The target is N(4)-acetylcytidine amidohydrolase from Pseudomonadota, possibly a single domain of it. The site combines aromatic and aliphatic side chains with charged ones, many of them acidic.

Target sequence: MQPNEITFYQRFEADILAGRKTITIRDKSESHFKAGDILRVGRFEDNQYFCTIEVLSVSPITLDELTEQHAKQENMGLDKLKEVIKTIYPNEHESWIINFKLIG

Starting design, a helical minibinder of 73 residues: QFERTKNRMMSKVRSERERRDAERFSRQILEMLKNNADVEDLKKLRADVEKAFAGNKEAREAAFEFIKAAFGV

Computed backbone of the complex, before any changes:
Amino acid sequence: MQPNEITFYQRFEADILAGRKTITIRDKSESHFKAGDILRVGRFEDNQYFCTIEVLSVSPITLDELTEQHAKQENMGLDKLKEVIKTIYPNEHESWIINFKLIG
Amino acid sequence: QFERTKNRMMSKVRSERERRDAERFSRQILEMLKNNADVEDLKKLRADVEKAFAGNKEAREAAFEFIKAAFGV
């Protein structure tokens, strides 16, 4: 995958395009992005490009530091968000919040 | 990215049993993506991977990377 690319599970495409999802929470392997980076966004399932985003910030966070604001930006309930992250990143002490905006 | 992460996992299996399990996990992940699987389904999938690849850390880790890539938020 190219350094200026990122993928999302296809179910999130509509939320991203509508502005309902404005953060993503990733592990250390995707923590290298910087504010100002322009990323091409594709579906995880088939790599189909669907939008371009600009990274606004990247910062570390633990499960206990997640807030209702983060849950709102993920377009899901806070308890559900924490449970999903714990399930898919169970061995990670920290996750990374990537704030982004849709630019095309 | 589905095929890339699937192929990474398949490259780490060392037995016919592990290969069959890895193929089953790949089909299960695709079905879960199609049907908007819930967190309980994810927990069960991870538990099944831990059991199936208990003796193969590389396959287990590659399968967990597949799950992270597929179901990341």
């Amino acid at each position: 995958m190219q350094p200026n690319e990122i993928t999302f599970y296809q179910r999130f495409e509509a939320d991203i395009l509508a502005g309902r999802k404005t953060i993503t929470i990733r592990d250390k392997s995707e923590s290298h992005f910087k504010a100002g980076d322009i990323l091409r966004v594709g579906r995880f399932e088939d790599n189909q490009y669907f939008c371009t985003i600009e990274v606004l910030s990247v910062s570390p966070i633990t499960l206990d530091e997640l807030t209702e604001q983060h849950a709102k930006q993920e377009n899901m309930g806070l308890d559900k968000l924490k449970e999903v992250i714990k399930t898919i990143y169970p061995n990670e002490h920290e996750s990374w919040i990537i704030n982004f905006k849709l630019i095309g | 990215q589905f095929e890339r992460t699937k192929n990474r996992m398949m490259s780490k299996v060392r037995s016919e049993r592990e290969r069959r399990d890895a193929e089953r996990f790949s089909r299960q992940i695709l079905e879960m993506l199609k049907n908007n699987a819930d967190v309980e389904d994810l927990k069960k999938l991870r538990a099944d991977v831990e059991k199936a690849f208990a003796g193969n850390k590389e396959a287990r880790e590659a399968a967990f990377e597949f799950i992270k890539a597929a179901f990341g938020v």

The binder's N-terminus and helices 2 and 4 gather around target Tyr9 and Phe44, while helix 3 lies against the target helix bearing Glu83 and Thr87. All structures and outcomes here are computational predictions, untested by experiment. Each step mutates the reference, meaning the best design so far.

## Step 1: T5V/L33Y

Binder Thr5 grazes target Phe44, and Leu33 rests against target Tyr9, Phe44 and Glu45. The variant is predicted to bind far worse. Val5 makes no steady contact. Tyr33 hydrogen-bonds to target Glu45 but leaves Phe44, and the backbone hydrogen bonds from binder positions 2 and 33 disappear. A ring at 33 may be too bulky.

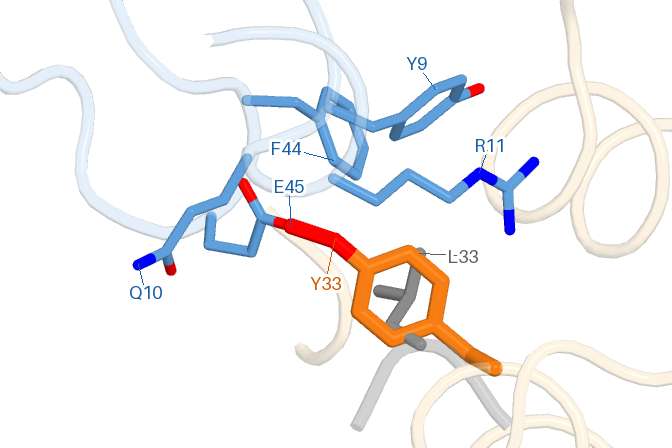
L33Y, with the old side chain in gray, the new in orange, and target residues including Tyr9, Phe44 and Glu45 in blue. The close-ups each come from a single predicted structure, whose polar contacts are dashed; some don't hold up in repeat predictions, and the text doesn't count them.

## Step 2: N36D/G72R

In the binder's loops, Asn36 touches target Arg11, and Gly72 brushes target Phe12, Ile88 and Tyr89. Predicted binding is about the same, so the reference stays. Asp36 forms a salt bridge with target Arg11. Arg72 forms another with target Glu30 and hydrogen-bonds to Thr7, but repulsion from the target's nearby Arg26 may offset these gains.

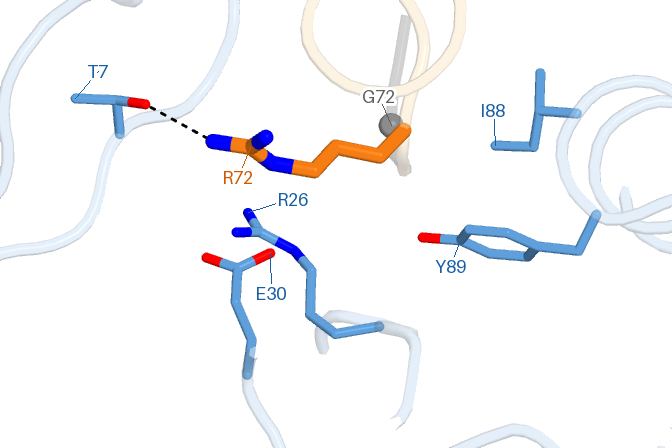
G72R among target Thr7, Arg26 and Glu30.

## Step 3: F2I/K68Y

Binder Phe2 lies against target Phe44 and Glu45, with a backbone hydrogen bond to the former. Lys68, in helix 4, pairs with target Asp27 and Glu92 and touches Tyr89. By the model, binding becomes far less likely. No reliable placement emerges, so the loss of either the ring or the salt bridges is only a possible cause.

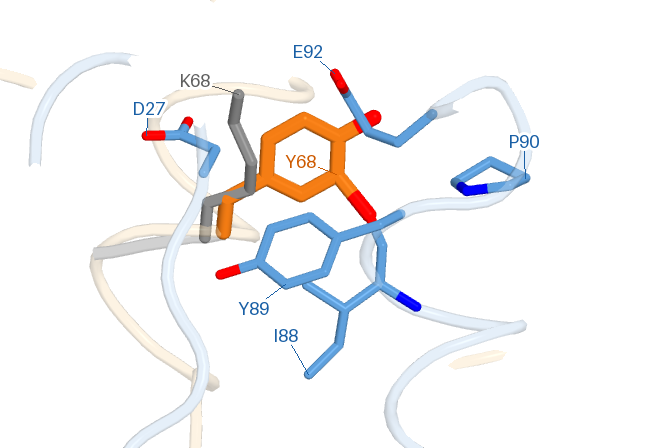
K68Y near target Asp27, Tyr89 and Glu92.

## Step 4: F2H/A69V

Binder Phe2 and Ala69 meet target Phe44 from helices 1 and 4. This pair is predicted to bind worse. Both new residues keep the old contacts, but binder Lys43 loses its packing against target Glu83, as does Val73 against target Phe12. The more polar ring or the larger valine may shift the binder.

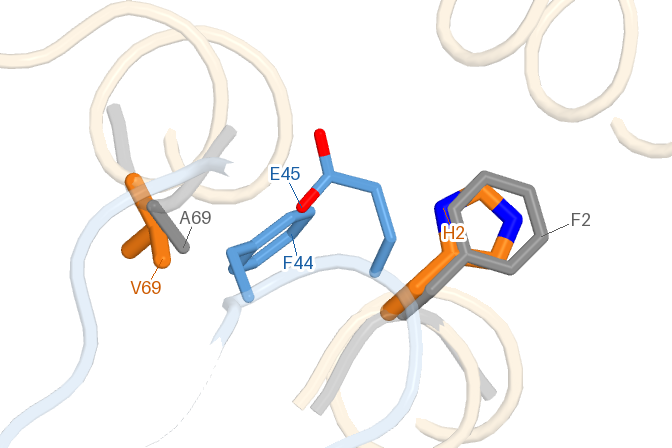
F2H/A69V beside target Phe44 and Glu45.

## Step 5: F2L/L33V

Binder Phe2 and Leu33 both cover target Phe44 and Glu45. The model finds the variant far less likely to bind and cannot place it confidently. Two smaller side chains may leave this shared patch underfilled.

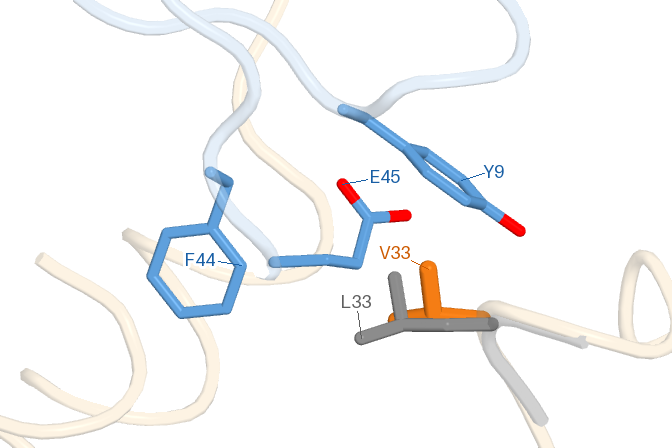
L33V, laid onto the reference's pose, with target Tyr9, Phe44 and Glu45.

## Step 6: N36L/L42I/I67D

Binder Asn36 contacts target Arg11, Leu42 skims target Thr87 and Ile88, and Ile67 just reaches the latter. Binding is predicted to be far worse. Leu36 retains target Arg11, Ile42 settles against target Thr87, and Asp67 has no steady partner. Binder Phe66 also leaves target Phe44. Trading a hydrophobic residue for a charge may disturb how helix 4 packs.

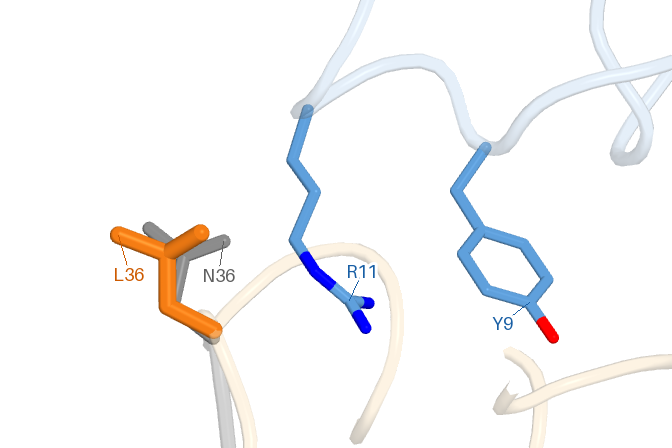
N36L next to target Tyr9 and Arg11.

## Step 7: L33M/F66I/A69I

All three original binder residues touch target Phe44. The variant is less likely to bind, by the model. Met33 and Ile69 preserve their contacts, but Ile66 hardly reaches the target ring, and binder Phe71 and Val73 lose target Tyr9 and Phe12, respectively. Reshaping helix 4 plausibly loosens the binder's C-terminal end.

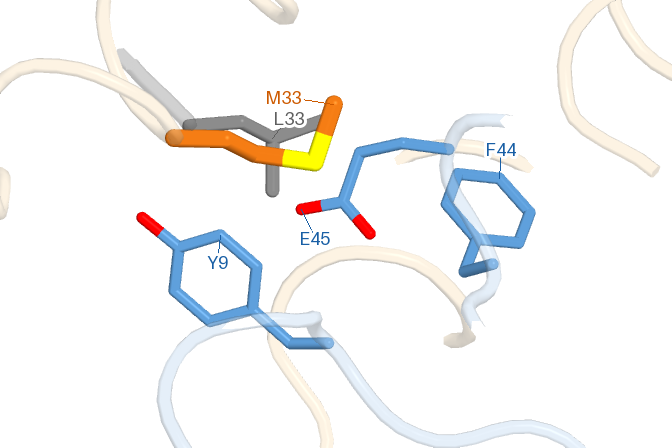
L33M against target Tyr9, Phe44 and Glu45.

## Step 8: F2L/A70L

Binder Phe2 and Ala70 both sit against target Phe44. The prediction is far worse binding, with no trustworthy arrangement of the complex. Leucine may be a poor substitute for the ring at 2, too large at 70, or both.

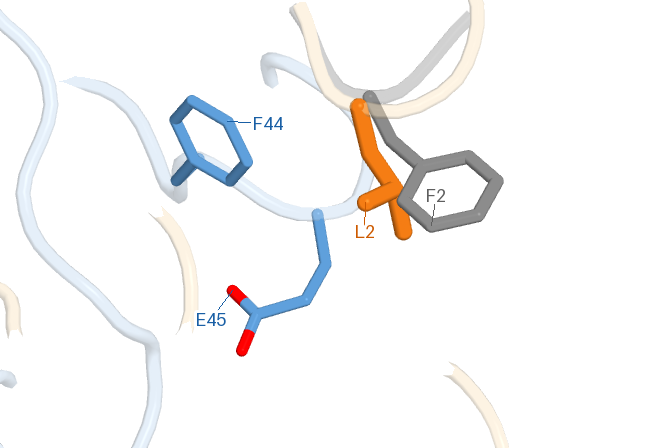
F2L with target Phe44 and Glu45.

## Step 9: Q1H/L33F/F66A

Binder Gln1 makes backbone hydrogen bonds to target Phe44 and Asn47, while binder Leu33 and Phe66 press on that same Phe44. This combination is predicted to bind far worse. Its placement is uncertain, but added bulk at 33 and a gap at 66 could both spoil the fit.

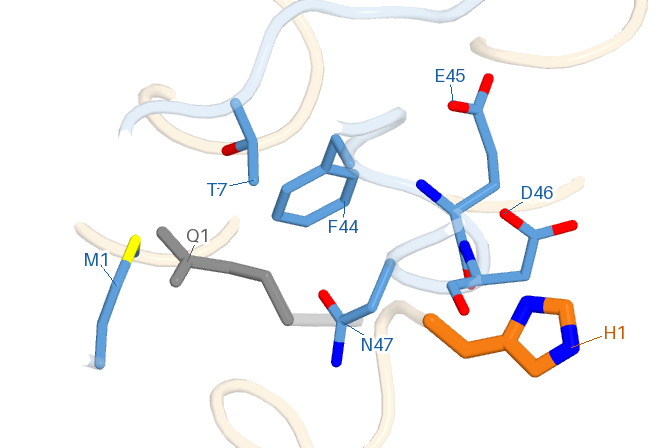
Q1H, laid onto the reference's pose, near target Met1, Thr7, Phe44 and Asn47.

## Step 10: K43A/V73K

Binder Lys43 forms a salt bridge with target Glu83. The terminal Val73 nestles among target Phe12, Glu74, Met76, Leu81 and Ile85. The model rates binding far less likely and gives no dependable pose. A charged lysine probably suits this largely hydrophobic pocket poorly, and removing the salt bridge may add to the cost.

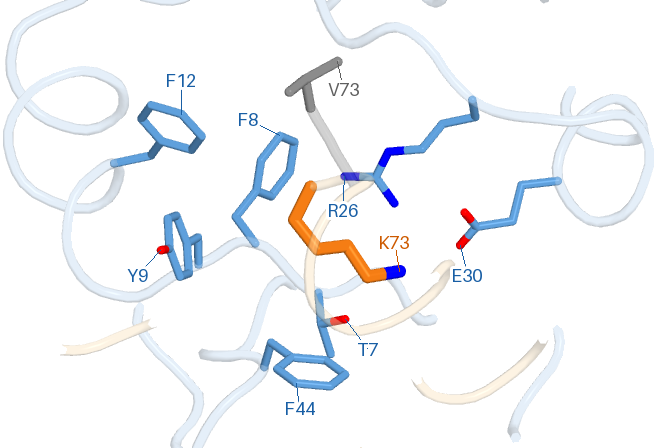
V73K with target Tyr9, Phe12, Arg26 and Glu30.

## Step 11: V39N/K68F/A70F

Binder Val39 lies on target Glu83, Val84 and Thr87. Lys68 pairs with target Asp27 and Glu92, and Ala70 meets target Phe44. Predicted binding is far worse, and the complex is too uncertain to read. Added polarity at 39, lost charge at 68 and crowding at 70 are all plausible causes.

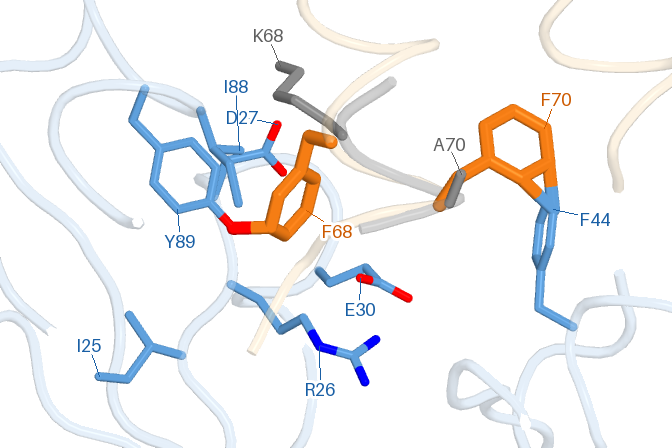
K68F/A70F near target Asp27, Phe44 and Tyr89.

## Step 12: T5Y/L33M

Binder Thr5, in helix 1, scarcely reaches target Phe44, while Leu33 spans target Tyr9, Phe44 and Glu45. The variant is predicted to bind better and becomes the reference. Tyr5 now rests against target Phe44, and flexible Met33 keeps leucine's contacts. The added aromatic packing is a likely reason, though neither mutation is tested alone.

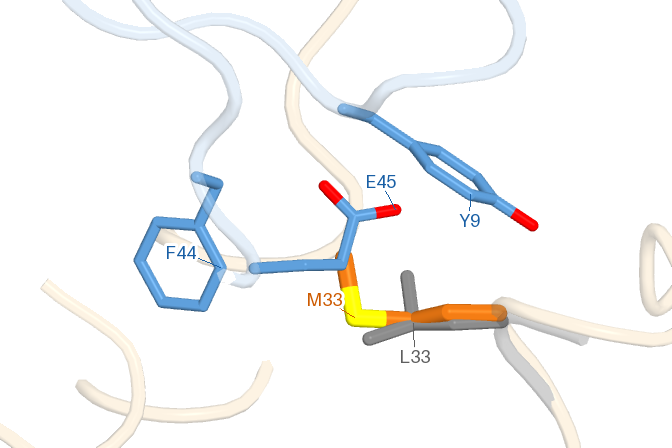
L33M beside target Tyr9, Phe44 and Glu45.

## Step 13: E18D/K51A

Binder Glu18 and Lys51, in helices 2 and 3, have no lasting contact with the target. By the model, the variant is more likely to bind, and both mutations carry forward. The new residues also lack target partners, so contacts do not explain the gain.

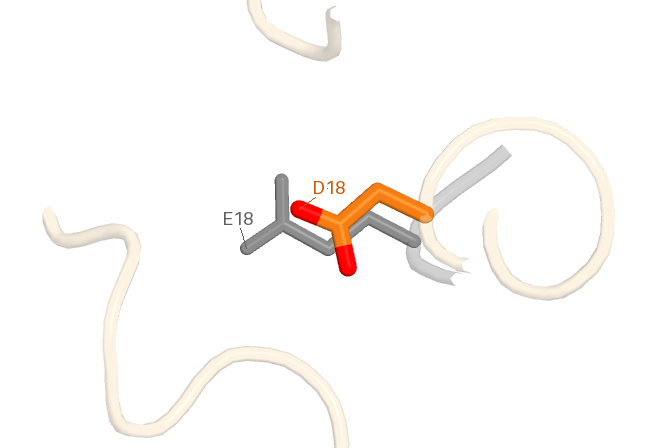
E18D, with no target residue close enough to draw.

## Step 14: L30R/K44Q/E50A

Binder Leu30, in helix 2, brushes target Glu45, while binder Lys44 and Glu50, in helix 3, make no steady contact. Better binding is predicted, and all three mutations join the reference. None of the new residues engages the target consistently. An effect on the binder's own fold is possible but speculative.

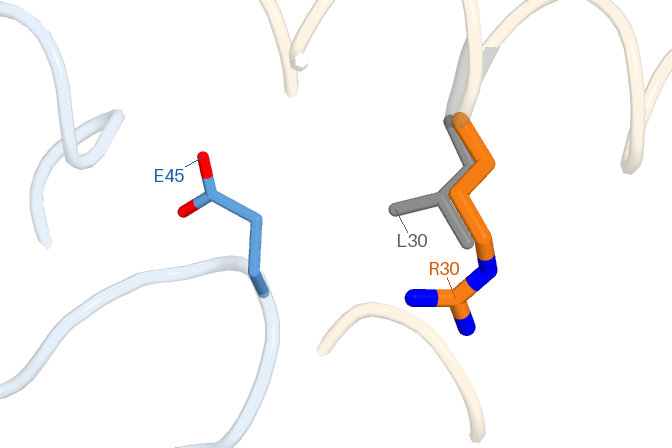
L30R with target Glu45.

## Step 15: Q1R/F2L

Binder Gln1 and Phe2 both hydrogen-bond to the backbone of target Phe44, and in this reference Gln1 also touches target Met1 and Thr7. The pair is predicted to bind far worse. Packing persists and Arg1 hydrogen-bonds to target Thr7, but the backbone bonds to target Phe44 and Asn47 vanish. This suggests that backbone alignment matters here as well as packing.

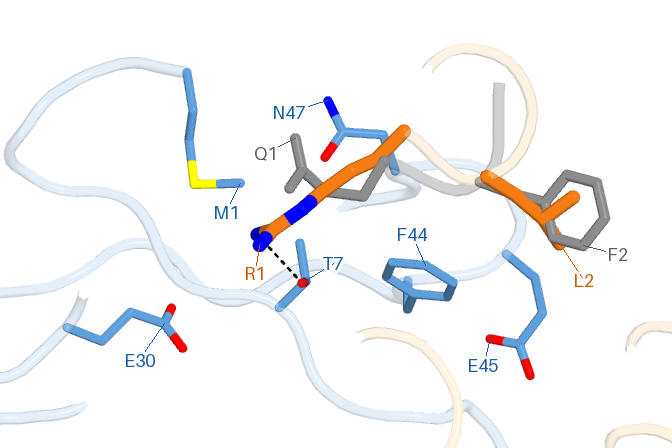
Q1R/F2L among target Met1, Thr7, Phe44, Glu45 and Asn47.

## Step 16: M33F/F66Y/A70L

Binder Met33, Phe66 and Ala70 all border target Phe44. The variant is far less likely to bind, according to the model, which cannot position it reliably. All three side chains grow, probably overfilling the space around the target ring.

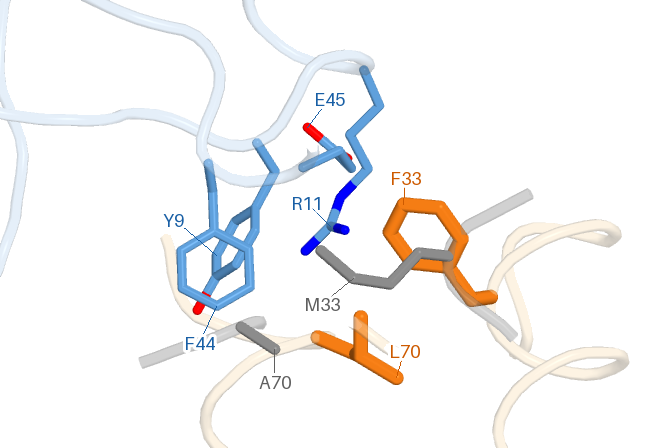
M33F/A70L around target Tyr9, Phe44 and Glu45.

## The resulting design

The best design comes from step 14, carries T5Y/E18D/L30R/L33M/K44Q/E50A/K51A, and is predicted to bind far better than the start, with a confidently modelled interface.

Final sequence: QFERYKNRMMSKVRSERDRRDAERFSRQIREMMKNNADVEDLKQLRADVAAAFAGNKEAREAAFEFIKAAFGV

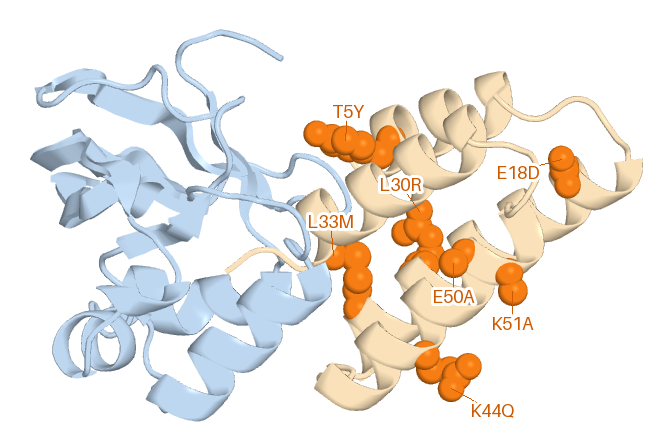
The final complex, with the target pale blue, the binder pale orange, and side chains that differ from the start as orange spheres.

The predictions favor a binder that closely surrounds target Phe44: aromatic residues at binder positions 2, 5 and 66, methionine or leucine at 33, and small alanines at 69 and 70. Binder Gln1 and Phe2 add backbone hydrogen bonds, while Met33 and Phe71 cover target Tyr9.

Elsewhere, the favored design keeps Val73 in the hydrophobic pocket, Val39 and Arg46 against target Thr87, and positive Lys43 and Lys68 opposite target Glu83 and Asp27. Positions outside the interface are also worth varying.

The predictions discourage replacing binder Phe2 or Phe66, putting a ring at 33, enlarging 69 or 70, removing the paired lysines, or placing charged side chains at 67 or 73. Because every step combines mutations, each of these single-position preferences remains an inference.